The binder covers a mostly helical surface on a family 453 protein from Pyrobaculum aerophilum, a leucine-rich patch bordered by charged and polar side chains. The binder is a nanobody, and both chains are numbered sequentially, with no antibody scheme.

Target: MCLTSDSVLKFYEELDAPLKLLIHYRLKAKFGKSFQEIVSEDPHNVYKALSEALGVHNAELFLHMLYNWLIKKNCATELKYVEMFLGKNLAVGAS

Starting nanobody: EVQLVESGGGVVQPGGSLRLSCVASRIDLRLNIMAWYRQTPGNQRDWLATIDVDGNGYYADSVKGRFTVSRDNAKNTVYLQMNSLRPEDTALYYCRDLFEDYWGQGTLVTVSS

Modelled complex:
């Protein structure tokens, strides 16, 4: 299974340094946690955390960037599975 | 098509100031995280500053205290205020949308006596 916490962490580490540092500073400011800590504790919290730290628009872009990165790594997946893994639409789907 | 257009570059003496502008079309800068970079010939583009969705600025050590990033959402424009300019600030300056990876064409800043 190529959509895992480890692949999400690898994607994050491959981001351009300014983007990676911005995400780190914003998550530390909002939650006192690194991106790695949030993913390791529960990947289903990632979308909400990014939405609060960066705004919904940029959280959506993060999901699309991860999806495209997984496709380039020959991971057979769909955007909806990336969304579910990182916790987008979980509450909507449960409601 | 999304376009980012930088302007405001020019020739200035050491110690002088310039304000660069980056005007965006077909994207709404209120939602975007924007950054400034510069490039000298033969080198990679160096990150200088980022402005987040809340208007907070983040700076590389080389420009901290001298450069200020800001934006005017009504004009869909991001600015880089450059003060206390030095000859080593001579470069082509670019704005970039960090997440969407759009780049402008650049505006040239020359600092010389």
């Amino acid at each position: 299974m190529c959509l895992t916490s480890d692949s999400v962490l690898k994607f994050y580490e491959e981001l351009d340094a300014p983007l990676k540092l911005l995400i780190h500073y914003r998550l530390k400011a909002k939650f006192g946690k690194s991106f790695q800590e949030i993913v390791s504790e529960d990947p289903h919290n990632v979308y909400k955390a990014l939405s609060e730290a960066l705004g919904v628009h940029n959280a959506e872009l993060f999901l699309h960037m991860l999806y495209n990165w997984l496709i380039k790594k020959n991971c057979a997946t769909e955007l909806k599975y990336v969304e579910m893994f990182l916790g987008k639409n979980l509450a909507v789907g449960a409601s | 098509e999304v376009q980012l257009v930088e302007s405001g570059g020019g020739v200035v003496q050491p110690g002088g100031s310039l304000r660069l502008s980056c005007v965006a079309s077909r994207i709404d800068l209120r939602l975007n995280i924007m950054a400034w970079y510069r490039q000298t010939p033969g080198n990679q583009r160096d990150w200088l500053a980022t402005i987040d969705v809340d208007g907070n600025g983040y700076y590389a050590d080389s420009v901290k205290g001298r450069f200020t990033v800001s934006r005017d959402n009504a004009k869909n424009t991001v600015y880089l205020q450059m003060n206390s300019l030095r000859p080593e600030d001579t470069a082509l300056y670019y704005c970039r949308d960090l997440f969407e990876d759009y780049w402008g064409q650049g505006t040239l800043v020359t600092v010389s006596s």

All structures and binding outcomes here are computed, and none has been checked by experiment. Each trial modifies the baseline, meaning the best design so far, and is compared with it. Replacements are always in the nanobody.

Q: Could Ile33→Leu, in CDR1, give the nanobody a tighter predicted hold on the target?

A: No, a looser hold is predicted. Both residues rest against the target's Leu22 and Asn58, so the contacts offer no explanation. Isoleucine branches closer to the backbone, and that shape may fit here better. The starting design remains the baseline.

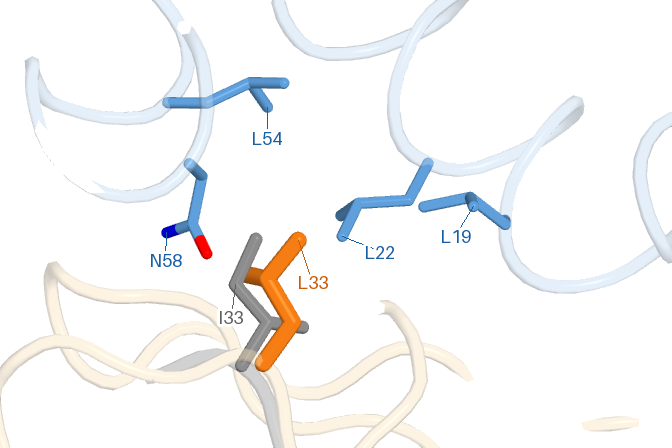
Ile33→Leu near the target's Leu22 and Asn58, with the old side chain gray, the new one orange and target residues blue. Only one of the repeated predictions is pictured each time, with dashes for its possible hydrogen bonds; the text counts only contacts that most of the models share.

Q: What is the predicted binding consequence of Tyr58→Phe, in CDR2?

A: Reduced binding is predicted, and tyrosine stays. Either ring lies against the target's Leu22 and Tyr25. The only chemical difference is the hydroxyl, which may suit a partly exposed position, though no specific contact accounts for the loss.

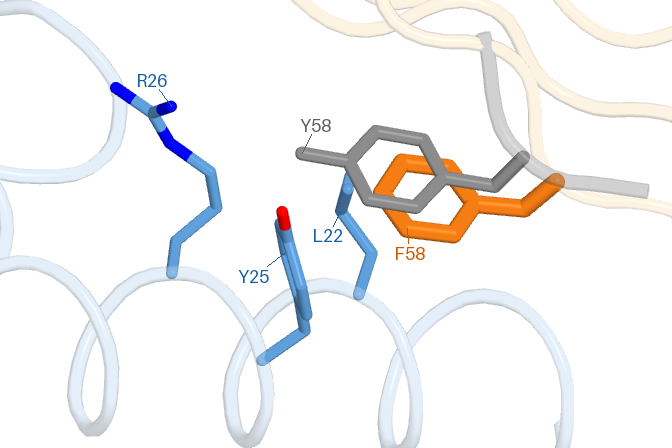
Tyr58→Phe beside the target's Leu22, Tyr25 and Arg26.

Q: True or false: with Leu31→Ser, in CDR1, the nanobody is expected to bind less well than the baseline.

A: False; predicted binding is about the same. Serine still touches the target's His57 and keeps the backbone hydrogen bond to its Asn58. That bond needs no particular side chain, which may explain the tolerance. With nothing gained, leucine stays.

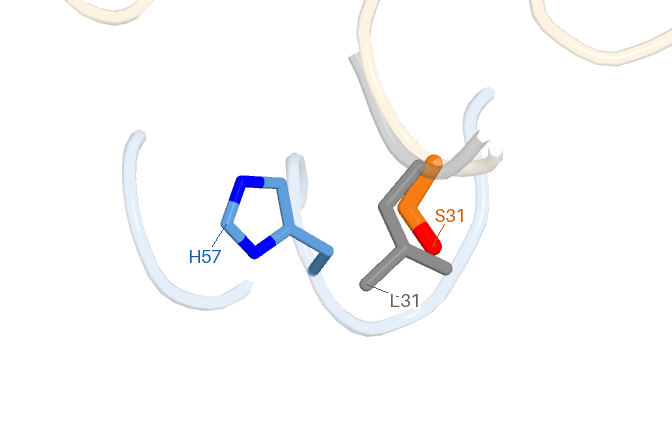
Leu31→Ser beside the target's His57.

Q: Is the nanobody predicted to bind better with Tyr58→Asn + Leu98→Val + Phe99→Val?

A: No, far worse, and no reliable bound structure emerges. In the baseline, Tyr58 covers the target's Leu22 and Tyr25. In CDR3, Leu98 meets the target's Leu19, while Phe99 reaches its Leu19, Leu54, Asn58 and Leu61. Shrinking them all probably strips away hydrophobic packing, but this trial cannot apportion the damage.

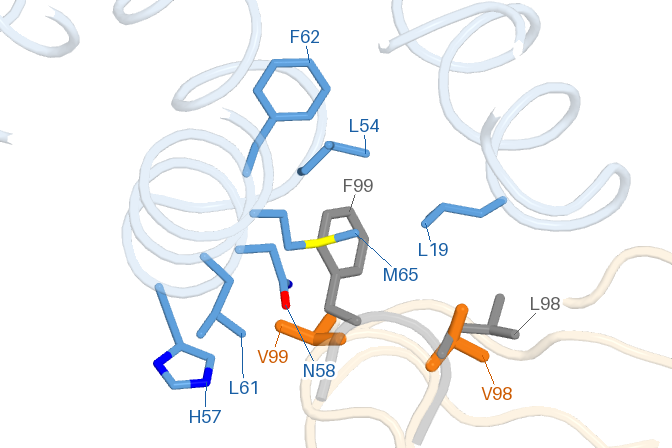
Phe99→Val and Leu98→Val laid onto the baseline pose, near the target's Leu19, Leu54 and Leu61.

Q: Does the Asp54→Thr + Tyr58→Lys + Leu98→Trp variant lose predicted affinity?

A: Yes, heavily, and its placement becomes uncertain. Threonine cannot make the salt bridge from CDR2's Asp54 to the target's Arg26. Lysine puts a charge where a ring lay against the target's Leu22 and Tyr25, and tryptophan adds bulk by its Leu19. Any of these could contribute.

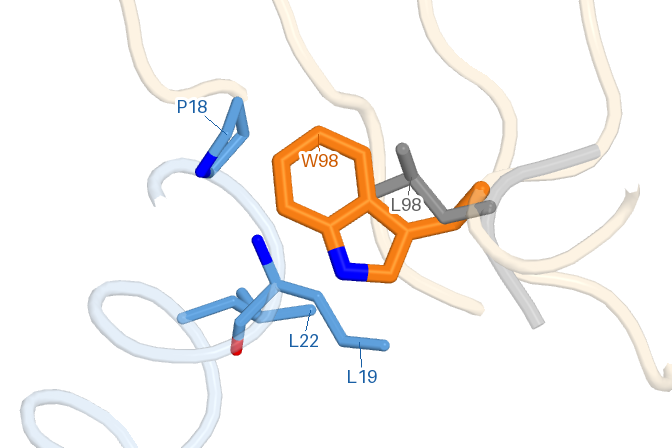
Leu98→Trp laid onto the baseline pose, near the target's Pro18, Leu19 and Leu22.

Q: Could Leu98→Val alone tighten the modelled hold?

A: No, the modelled hold is far looser, with no dependable pose. Valine is hydrophobic too, but shorter and branched near the backbone, so it may fail to reach the target's Leu19 or may disturb CDR3. This replacement could by itself account for the earlier loss when it accompanied Tyr58→Asn + Phe99→Val.

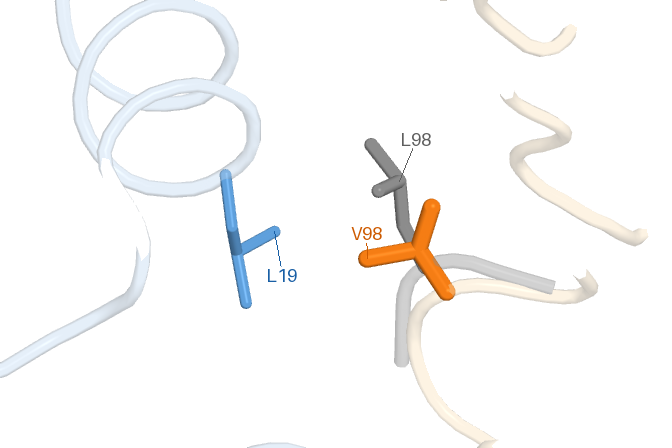
Leu98→Val beside the target's Leu19.

Q: How does Leu31→Gly + Leu98→Ile + Glu100→Asp affect predicted binding?

A: Predicted binding is greatly reduced, and the complex cannot be modelled with confidence. Glycine removes the side chain beside the target's His57, isoleucine reshapes the contact with its Leu19, and aspartate shortens the CDR3 residue that lay against its Leu61. Isoleucine shares valine's branching, which makes it a suspect, but its effect is not isolated.

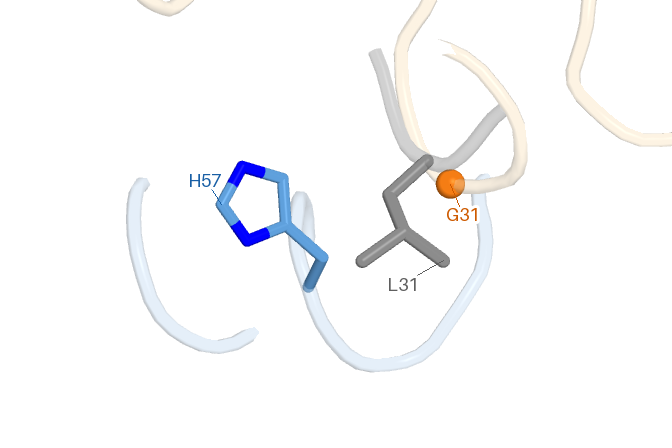
Leu31→Gly beside the target's His57.

Q: True or false: with Asp54→Asn + Tyr58→Phe + Leu98→Trp, predicted binding falls below the baseline.

A: True, far below, with no trustworthy pose. Asparagine gives up the charge that paired with the target's Arg26, and tryptophan may crowd its Leu19. Tyr58→Phe alone did less harm, so one or both of its companions probably add to the loss.

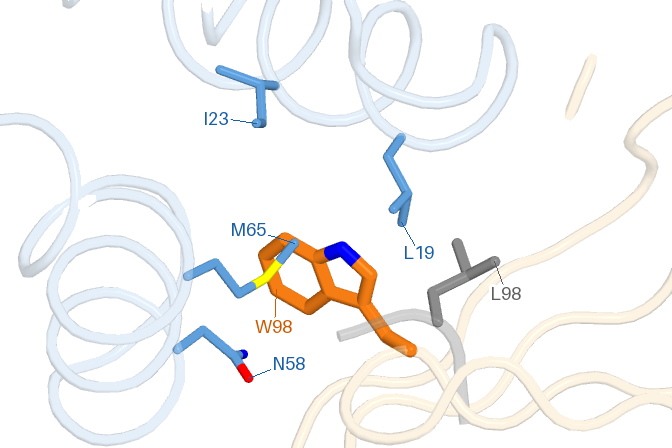
Leu98→Trp with the target's Leu19, Ile23, Asn58 and Met65.

Q: Does the nanobody bind better in the model with Asn32→Ser + Asp52→Tyr + Glu100→Thr?

A: No, predicted binding is far worse, and no clear pose is found. CDR1's Asn32 only grazed the target's His57 and Asn58, whereas CDR2's Asp52 formed a salt bridge with its Arg26 and Glu100 leaned on its Leu61. Trading that salt bridge for a bulky neutral ring is a plausible cause, though untested alone.

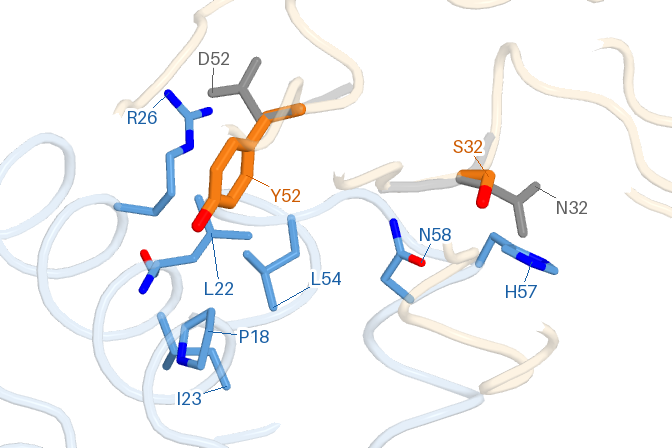
Asp52→Tyr and Asn32→Ser laid onto the baseline pose, near the target's Arg26, His57 and Asn58.

Q: Is the Ile33→Phe variant expected to lose affinity?

A: Yes, a loss is predicted. The ring keeps isoleucine's contacts with the target's Leu22 and Asn58 and also reaches its Arg26 and Leu54. Touching more of the target need not mean fitting it better. Together with the leucine result, this suggests that isoleucine's shape matters, so it stays.

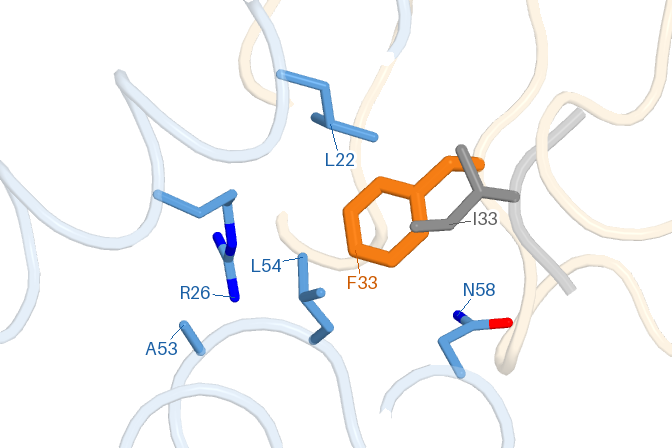
Ile33→Phe among the target's Leu22, Arg26, Leu54 and Asn58.

Q: Could Leu31→Asn + Tyr58→Ile + Phe99→Tyr give a tighter predicted hold?

A: No, the predicted hold stays similar, but the nanobody binds in a different pose. Its Asn31 hydrogen-bonds to the target's Tyr81, and its Ile58 meets the target's Thr4. Tyr99 lies against the target's Met84 and makes a backbone hydrogen bond to its Asn89. All have left their old partners, so the tie says little about tolerance at the original site. The baseline stands.

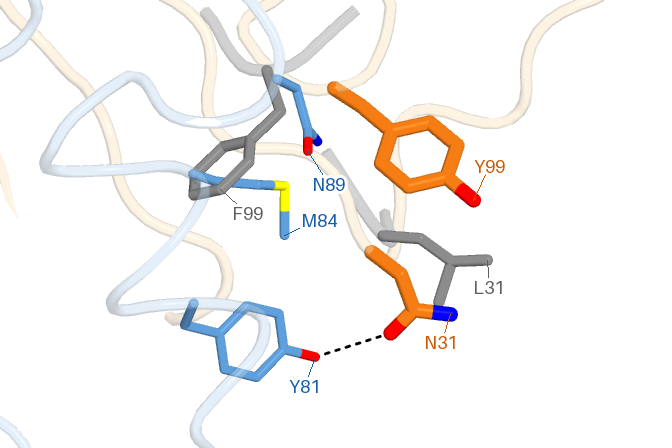
Phe99→Tyr and Leu31→Asn near the target's Tyr81, Met84 and Asn89, with the baseline nanobody laid onto the new pose.

Q: What does Asn32→His do to predicted binding?

A: Enhanced binding is predicted. Where asparagine merely brushed the target's His57 and Asn58, histidine settles against His57. A flat, polar ring plausibly adds contact while suiting these polar surroundings. His32 joins the baseline.

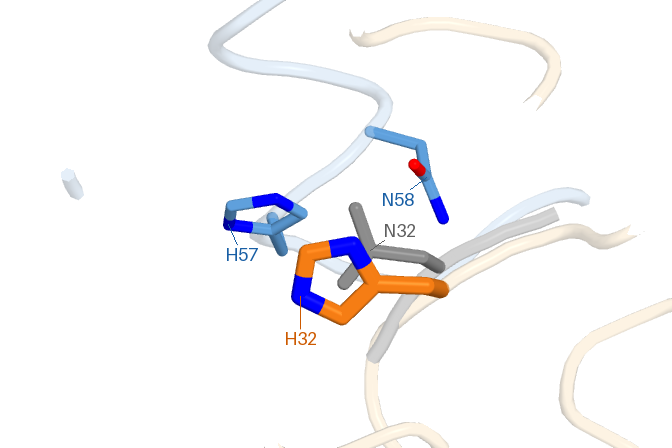
Asn32→His beside the target's His57 and Asn58.

Q: True or false: with Tyr58→Phe on this new baseline, the nanobody is predicted to bind less well.

A: True, predicted binding weakens again. The ring still contacts the target's Leu22 and Tyr25, leaving the reason unclear. Seeing the same result in both backgrounds strengthens the case for the hydroxyl, and tyrosine is retained.

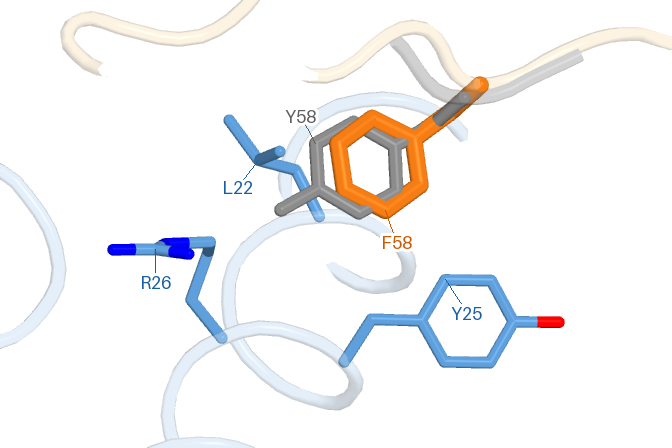
Tyr58→Phe with the target's Leu22, Tyr25 and Arg26.

Q: Is binding predicted to improve with Phe99→Tyr alone?

A: No, it is predicted to be far worse, with no credible pose. Phe99 nestles among the target's Leu19, Ile23, Leu54, Asn58 and Leu61. An added hydroxyl probably lacks room or a hydrogen-bond partner in this mostly oily pocket. That fits the earlier Tyr99 variant, which bound elsewhere in the model. Phenylalanine stays.

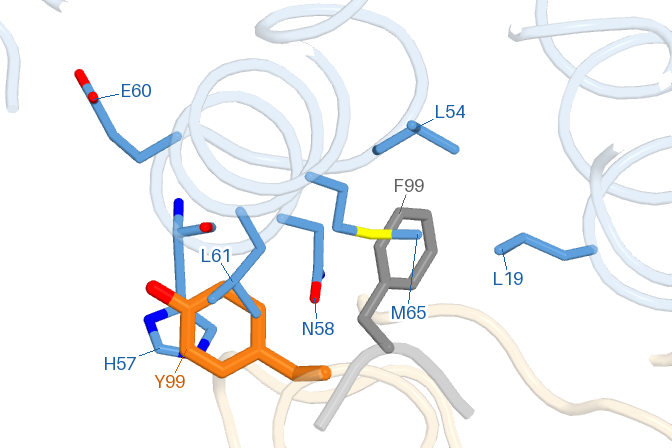
Phe99→Tyr laid onto the baseline pose, near the target's Leu19, Leu54, Asn58 and Leu61.

Q: Does the Asp54→Phe variant lose affinity in the model?

A: No, it gains predicted affinity. A salt bridge to the target's Arg26 gives way to a ring resting on its Arg26, Ala53 and Leu54. Nearby, the nanobody's Asp52 loses its packing against Arg26, and its Val53 draws back from the target's Leu54. Aromatic rings pair well with arginine, and the new packing apparently outweighs these losses. Phe54 joins His32 in the baseline.

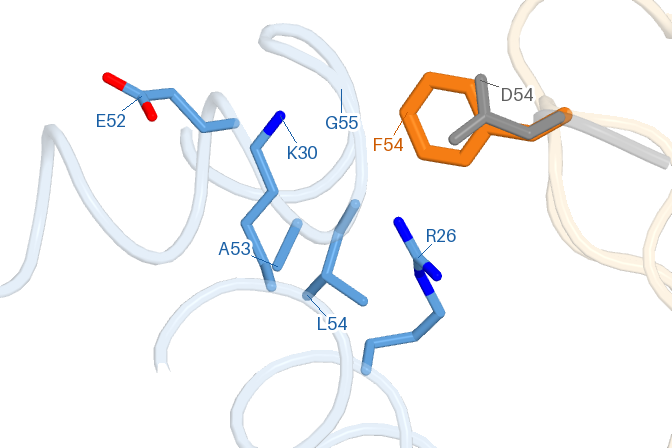
Asp54→Phe near the target's Arg26, Ala53 and Leu54.

Q: Could Ile33→Tyr + Asn56→Arg + Leu98→Phe tighten the predicted hold?

A: No, the predicted hold is far looser and the pose unresolved. Large rings replace Ile33, which now contacts the target's Leu22, Leu54 and Asn58, and Leu98, which contacts its Pro18 and Leu19. In CDR2, arginine brings positive charge where Asn56 skimmed the target's Arg26. Crowding and repulsion are both plausible and cannot be separated here.

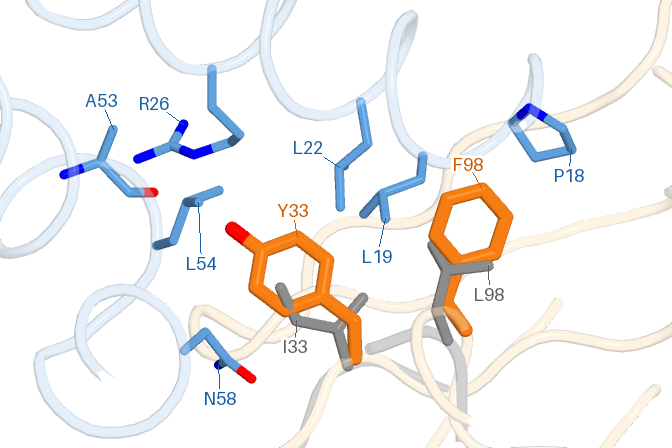
Ile33→Tyr and Leu98→Phe laid onto the baseline pose, near the target's Pro18, Leu19, Leu22 and Leu54.

Q: What is the expected binding consequence of Leu29→Ile + Leu31→Thr + Val53→Ile?

A: Enhanced binding is predicted, and all three are kept. Position 29, in CDR1, has no lasting target contact before or after. Thr31 gives up packing on the target's His57 but preserves the backbone bond to its Asn58. Ile53 presses against the target's Leu54, which valine only grazed. Meanwhile, the nanobody's Phe54 loses contact with that leucine, and Leu98 with the target's Pro18. Isoleucine's extra carbon at 53 may fill a gap, but no single replacement can claim the gain.

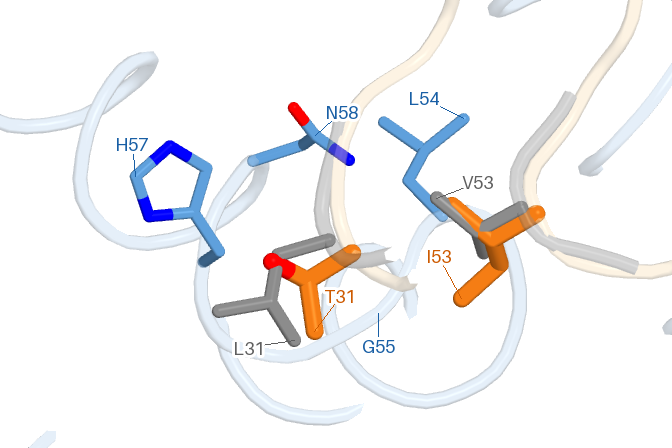
Leu31→Thr and Val53→Ile near the target's Leu54, Gly55, His57 and Asn58.

The best design overall carries Leu29→Ile + Leu31→Thr + Asn32→His + Val53→Ile + Asp54→Phe. It is predicted to bind far better than the starting nanobody, through a confidently modelled interface.

Final nanobody: EVQLVESGGGVVQPGGSLRLSCVASRIDIRTHIMAWYRQTPGNQRDWLATIDIFGNGYYADSVKGRFTVSRDNAKNTVYLQMNSLRPEDTALYYCRDLFEDYWGQGTLVTVSS

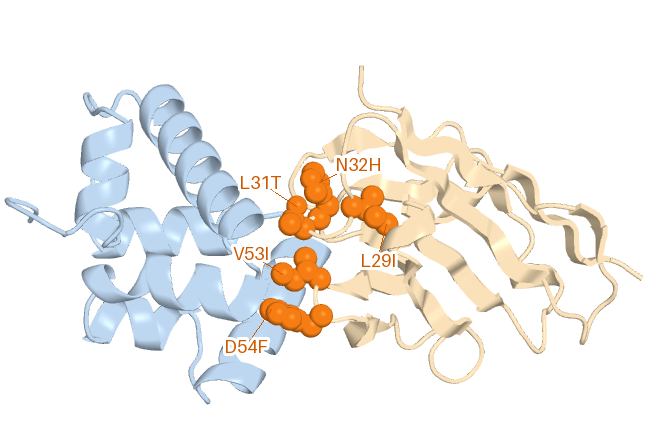
The whole final complex, with the target pale blue, the nanobody pale orange and side chains that differ from the start as orange spheres.

For this target, the predictions favor closely fitted hydrophobic side chains at the center. The nanobody's Phe99 fills the pocket around the target's Leu19, Ile23, Leu54 and Leu61. Leu98 covers the target's Leu19, and Ile33 spans its Leu22, Leu54 and Asn58. The nanobody's Tyr58 is preferred to phenylalanine against the target's Leu22 and Tyr25. Framework Trp47, CDR2's Thr50 and Ile53 extend the packing, though none was tested alone.

Around the edge, the predictions favor rings: His32 against the target's His57, and Phe54 against its Arg26 and Ala53. Position 31 accepts a small polar side chain while its backbone bonds to the target's Asn58. The best design also has salt bridges from Asp52 to the target's Arg26 and from Arg96 to its Asp16, while Glu100 hydrogen-bonds to its His57 and leans on its Leu61.

The predictions argue against a hydroxyl at nanobody position 99, valine at 98, and leucine or phenylalanine at 33. Every variant that altered Leu98 fared far worse, so even a conservative replacement there deserves caution.